# A two-helix grip on an XRE family regulator

How do you cover a hydrophobic patch that is ringed by charges and exposed backbone? That is the problem posed by this site on a bacterial DNA-binding transcriptional regulator of the XRE family. Our binder is an 89-residue miniprotein. Every structure and every effect on binding here comes from computational prediction, and none is measured.

The target sequence: MDSLSDRLKKSRISVGLNQTELGKIIGVGKTTISMYETGNSTPSDEIKLKIAEYFNVSVDYLLGKTDIKNH

The starting binder: SRERREFRKLLRQLQRQDAKLYQAQQEMEGKDPALAQEIIKARAKYIAIAAAYIADKNPSKKLLKKLIKEAKKVIKEFKKIAKKVAAEQ

On the target, I25, I26 and Y54 supply the nonpolar surface, with E21, K24, K50, E53 and a loop around G16 nearby. The binder meets them with helix 1, which carries positions 4 to 22, and helix 2, which carries 43 to 54. Substitutions always refer to the binder, and we compare each mutant with the template, the best design so far.

## Helix 1 at the acidic rim

For R8Y/R12K, the predicted outcome is a loss of affinity. Binder R8 forms a salt bridge with target E53 and a hydrogen bond with N56. Tyrosine reaches the backbone of both but has no charge, which may be the cost. Position 12 only grazes target N56 either way.

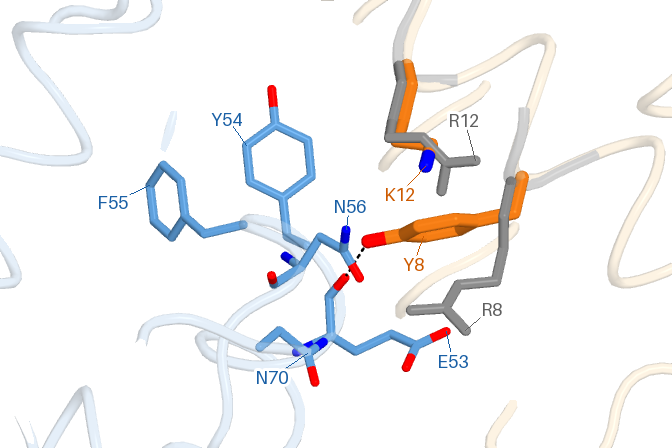
R8Y/R12K near target E53 and N56, with old side chains in gray, new ones in orange and target residues in blue. The close-ups each come from a single predicted structure, whose polar contacts are dashed; the text follows the consensus of the predictions, so the two can differ.

## Helix 2 across the hydrophobic patch

R43I/I54T seems to hurt predicted binding badly, and the complex cannot be placed reliably. Binder R43 normally pairs with target E21 and hydrogen-bonds to the G16 backbone; isoleucine's side chain can do neither. Binder I54 nestles among target I25, I26, K50, E53 and Y54, where threonine would offer less nonpolar surface.

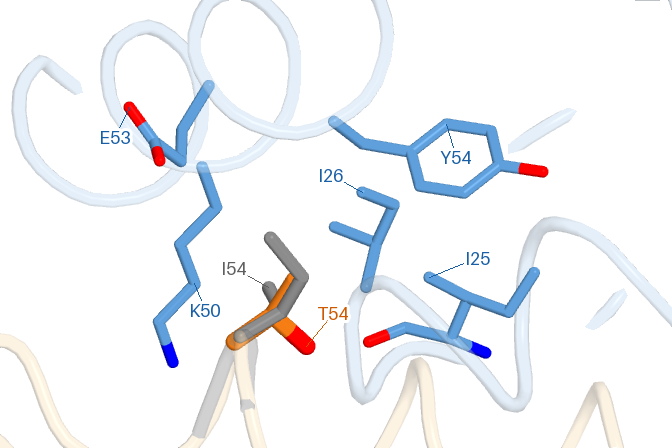
I54T laid onto the template's pose, among target I25, I26, K50, E53 and Y54.

The Y22K/I54R substitutions sharply reduce predicted affinity, again leaving no trustworthy arrangement. Binder Y22 had rested against target G16. Arginine at 54 would bring a charge into the hydrophobic patch, a plausible culprit, though the two changes cannot be separated.

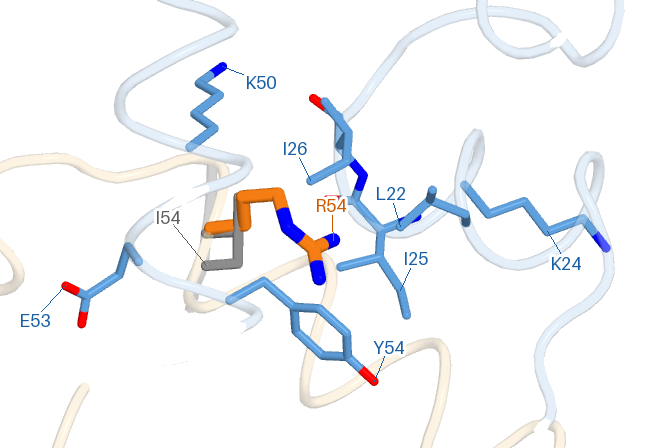
I54R overlaid on the template's pose near target I25, I26 and Y54.

With R43K/A50S, we get a large predicted loss. Yet lysine keeps the links to target G16 and E21, and serine touches I25 and Y54 as alanine does. A hydroxyl may be costly to bury there, but the contacts do not explain the drop.

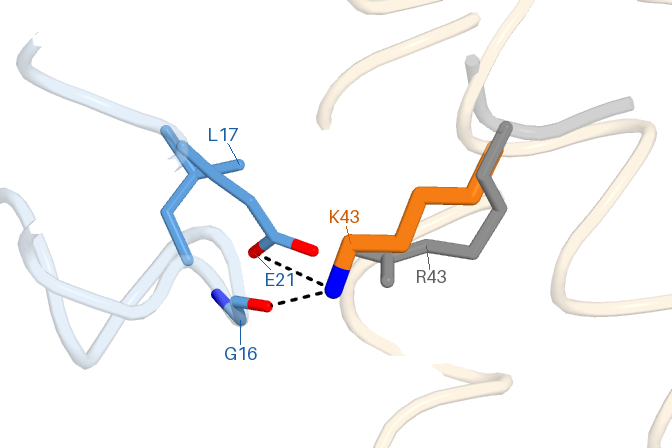
R43K beside target G16, L17 and E21.

Y46L/A51I appears to weaken binding in the model. Leucine gives up the hydrogen bond from binder Y46 to target Y54. Isoleucine at 51 adds target K24 to alanine's contact with I25, but amid other rearrangements binder R43 loses its salt bridge. The added surface apparently does not repay the lost polar links.

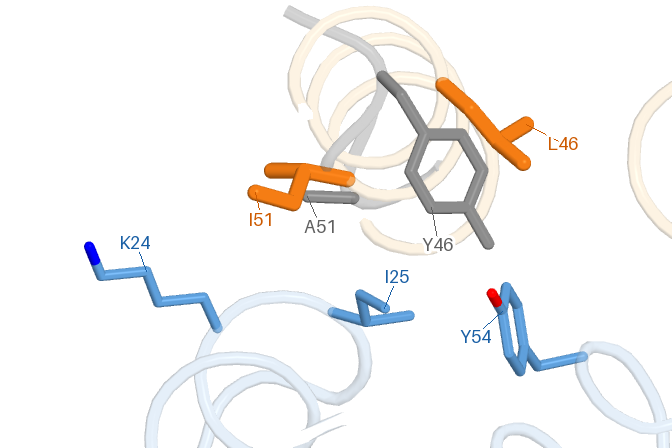
Y46L/A51I with target K24, I25 and Y54.

The A50W/A51E pair is predicted to cut affinity heavily. Tryptophan extends to target E53, glutamate trades I25 for K24, and the binder shifts, pulling its R43 off target G16 and E21. I infer that small side chains here let helix 2 sit close.

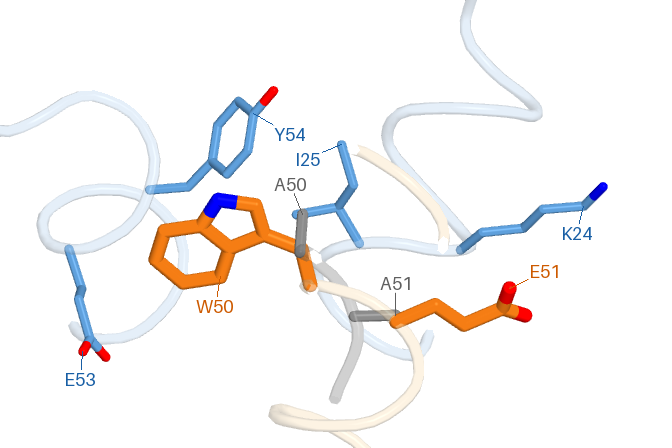
A50W/A51E facing target K24, I25, E53 and Y54.

## From the G16 loop to I25

For R12K/Y22F, the prediction is a large loss of affinity. Phenylalanine still lies against target G16, and lysine gives up only a glancing contact with N56. Such small changes do not account for the result.

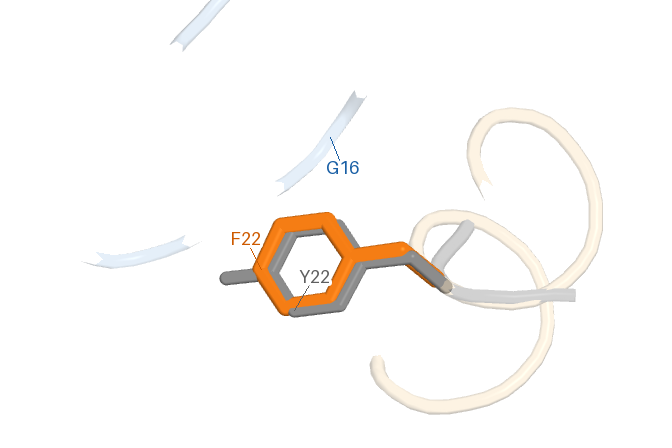
Y22F next to target G16.

I47W/A51M looks very damaging to predicted binding, and no dependable complex emerges. Binder I47 lies along target E21 and K24, with A51 against I25. Enlarging both probably crowds that target helix.

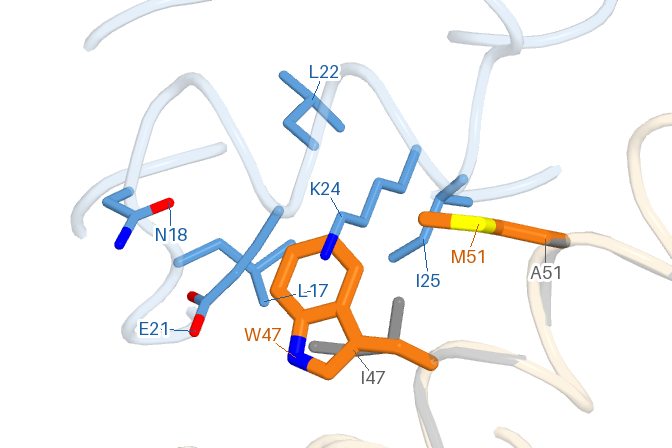
I47W/A51M superimposed on the template's pose near target E21, K24 and I25.

The A50L/I54D substitutions greatly lower computed affinity, and the binder's position becomes uncertain. Both sites face target I25 and Y54. Leucine may not fit where alanine does, and aspartate would put a negative charge on a nonpolar surface beside target E53.

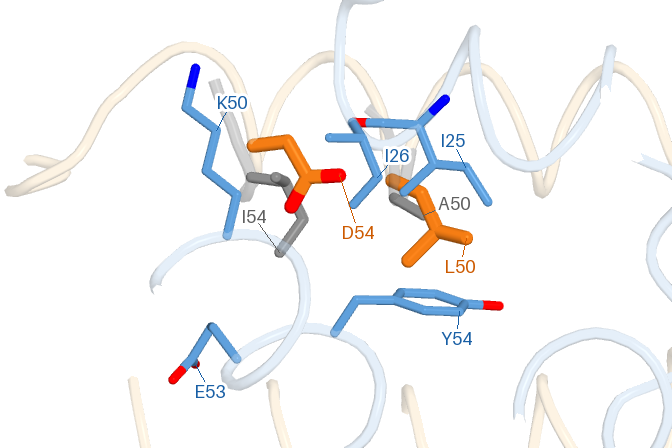
A50L/I54D placed on the template's pose, with target I25, I26, E53 and Y54.

With Y22M/Y46H, the predicted outcome is a gain of affinity. Methionine still covers target G16, and histidine keeps the hydrogen bond to Y54. Elsewhere, binder Q15 now touches target V15, and binder I47 reaches target I25. Slimmer side chains may let the helices settle, though neither earns the credit alone. This mutant becomes the template.

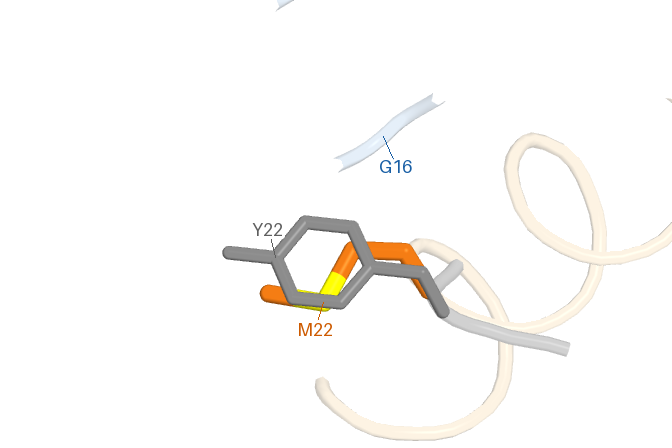
Y22M against target G16.

## The flanks of Y54 and I25

Q15N/I54L seems to hurt modelled binding severely. Binder Q15 touches target V15 and hydrogen-bonds to the Y54 backbone. The shorter asparagine still bonds to target Y54 but loses V15, and the bond from binder H46 disappears. Leucine at 54 keeps target I25, E53 and Y54 while letting go of I26 and K50.

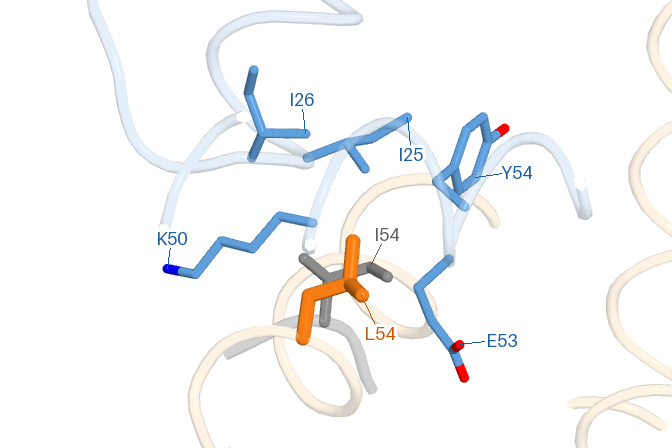
I54L among target I25, I26, K50, E53 and Y54.

The R4V/A51K pair reduces predicted affinity steeply, with no reliable docking. Valine cannot replace the salt bridge from binder R4 to target E53. At 51, where alanine now just brushes target K24 and I25, lysine would add bulk and a like charge beside K24.

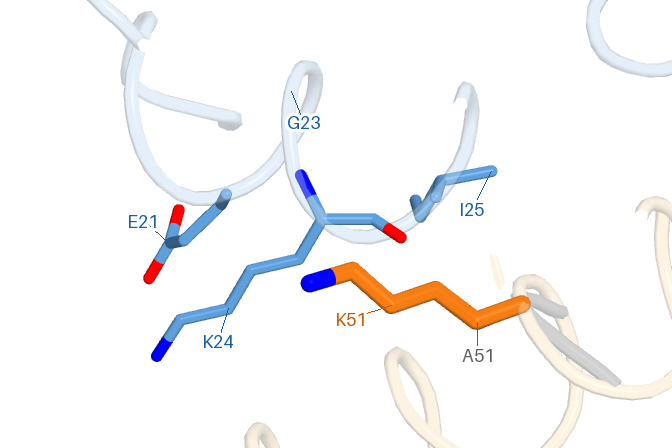
A51K laid onto the template's pose near target K24 and I25.

For A51Y/K57G, we again see a large predicted loss. Tyrosine leans on target I25, while binder I54 loses its own contact with that residue, as if displaced. Glycine also removes the contact between K57, in a binder loop, and target E46.

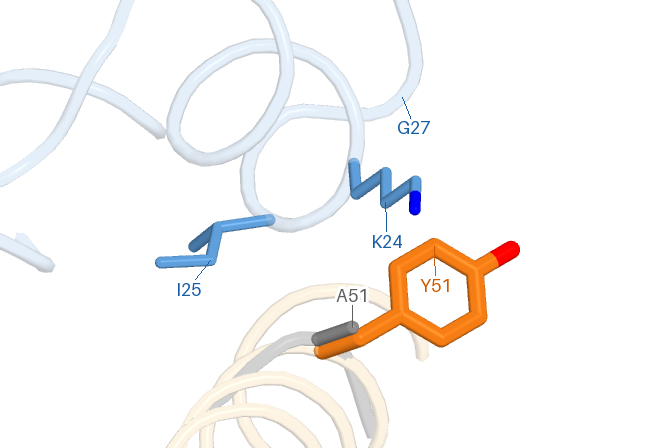
A51Y beside target K24, I25 and G27.

D18N/I47V seems to help binding in the prediction. Binder D18 only skims target V15, G16 and L17, whereas asparagine hydrogen-bonds to the backbone of V15 and G16. That makes chemical sense: an amide can donate to backbone carbonyls, and a carboxylate cannot. Valine keeps isoleucine's contacts with target E21, K24 and I25. Both substitutions go into the template.

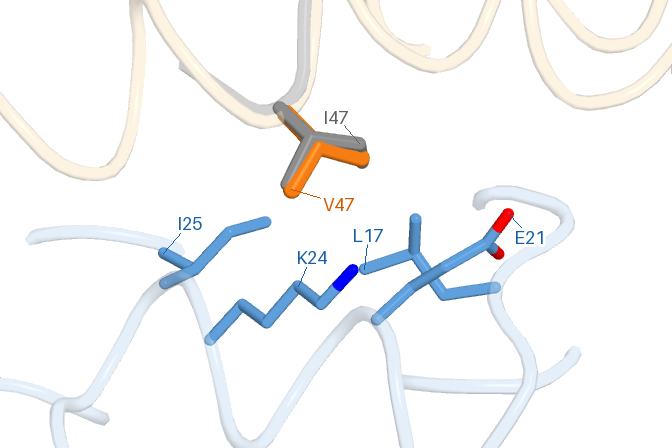
I47V with target L17, E21, K24 and I25.

## Around target K50, E53 and Y54

The R8K/I54L substitutions are predicted to be roughly neutral for affinity, so the template stays. Lysine preserves the salt bridge to target E53 and the hydrogen bond to N56. Leucine again loses target I26 and K50. Its tolerance here casts suspicion on Q15N in the earlier pairing, although the template has since changed.

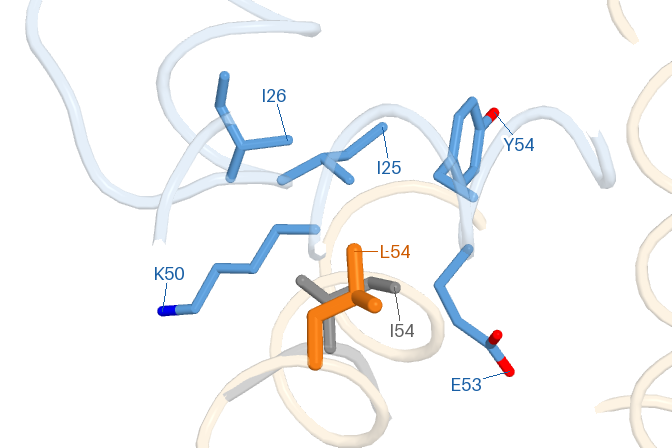
I54L facing target I25, I26, K50, E53 and Y54.

With Q15L/I54H, the computed outcome is a large loss. Leucine retains target V15 and Y54 but lacks glutamine's hydrogen bond. Position 54 gains a backbone hydrogen bond to target K50, yet histidine abandons I25, I26 and E53, apparently a poor exchange.

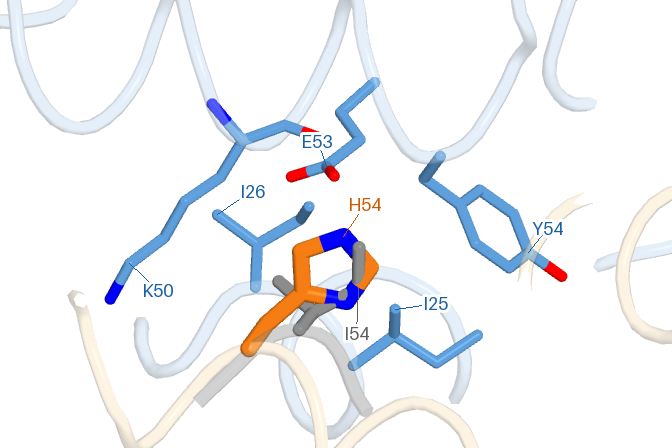
I54H near target I25, I26, K50 and Y54.

Q15I/I54Q also appears to hurt predicted binding greatly. Isoleucine at 15 likewise keeps its neighbors without the hydrogen bond. Glutamine at 54 touches target I25 and bonds to the K50 backbone, but leaves I26, E53 and Y54. Binder L11 also slips off target Y54, and binder N18 loses its bond to G16.

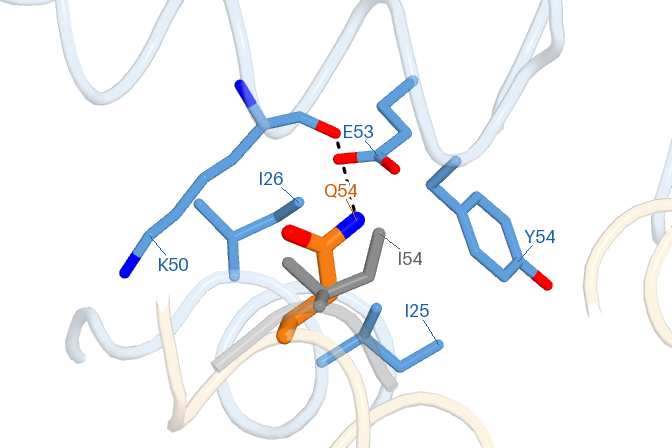
I54Q among target I25, I26, K50, E53 and Y54.

The L11I/H46I pair reduces predicted affinity for the target. Position 11 still touches target Y54, but isoleucine at 46 cannot hydrogen-bond to it, and binder R8 loses its bond to N56. Together with Y46L, this suggests that position 46 needs a polar group.

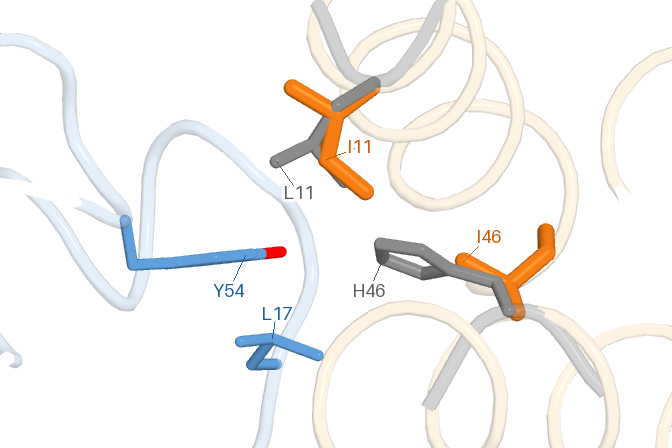
L11I/H46I with target L17 and Y54.

For R8L/Y53F, the prediction is essentially no change in affinity, and the template is kept. Leucine drops the links to target E53 and N56, while phenylalanine stays against E53 without tyrosine's hydrogen bond. These exposed polar contacts look dispensable, so lost charge alone is an unlikely explanation for R8Y/R12K.

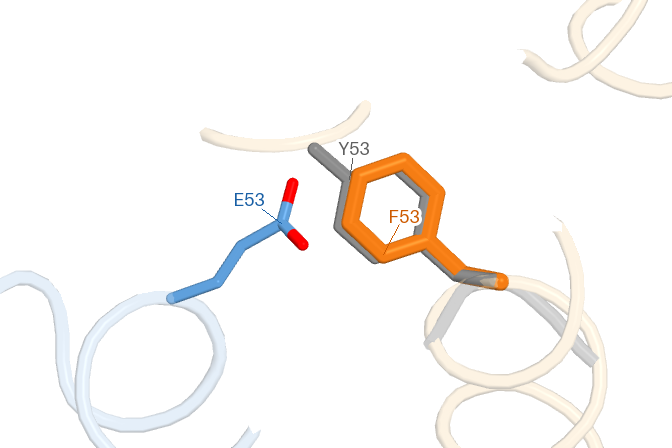
Y53F beside target E53.

## What this target wants

The best design carries D18N/Y22M/Y46H/I47V. It is predicted to bind far better than the starting binder, and its modelled interface is a confident one.

Its sequence: SRERREFRKLLRQLQRQNAKLMQAQQEMEGKDPALAQEIIKARAKHVAIAAAYIADKNPSKKLLKKLIKEAKKVIKEFKKIAKKVAAEQ

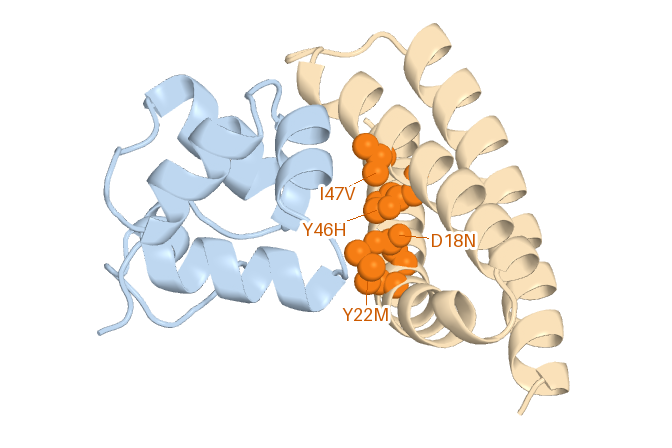
The final complex, target in pale blue and binder in pale orange, with side chains that differ from the start as orange spheres.

Because substitutions come in pairs, these lessons are inferences. Over target I25 and Y54, the predictions favor a branched hydrocarbon at binder position 54, isoleucine or possibly leucine, with alanines at 50 and 51 and a compact valine at 47.

Around that core, they favor well-placed hydrogen bonds: binder Q15 to the target Y54 backbone, H46 to Y54, and N18 to the V15 and G16 backbone. Binder M22 covers target G16. Binder R43 and R4, paired with target E21 and E53, seem worth keeping, while position 8 and the hydroxyl of binder Y53 look more forgiving.

The predictions argue against polar or charged side chains at binder position 54, anything larger than alanine at 50 or 51, a purely aliphatic residue at 46, and shortening Q15 or removing its amide.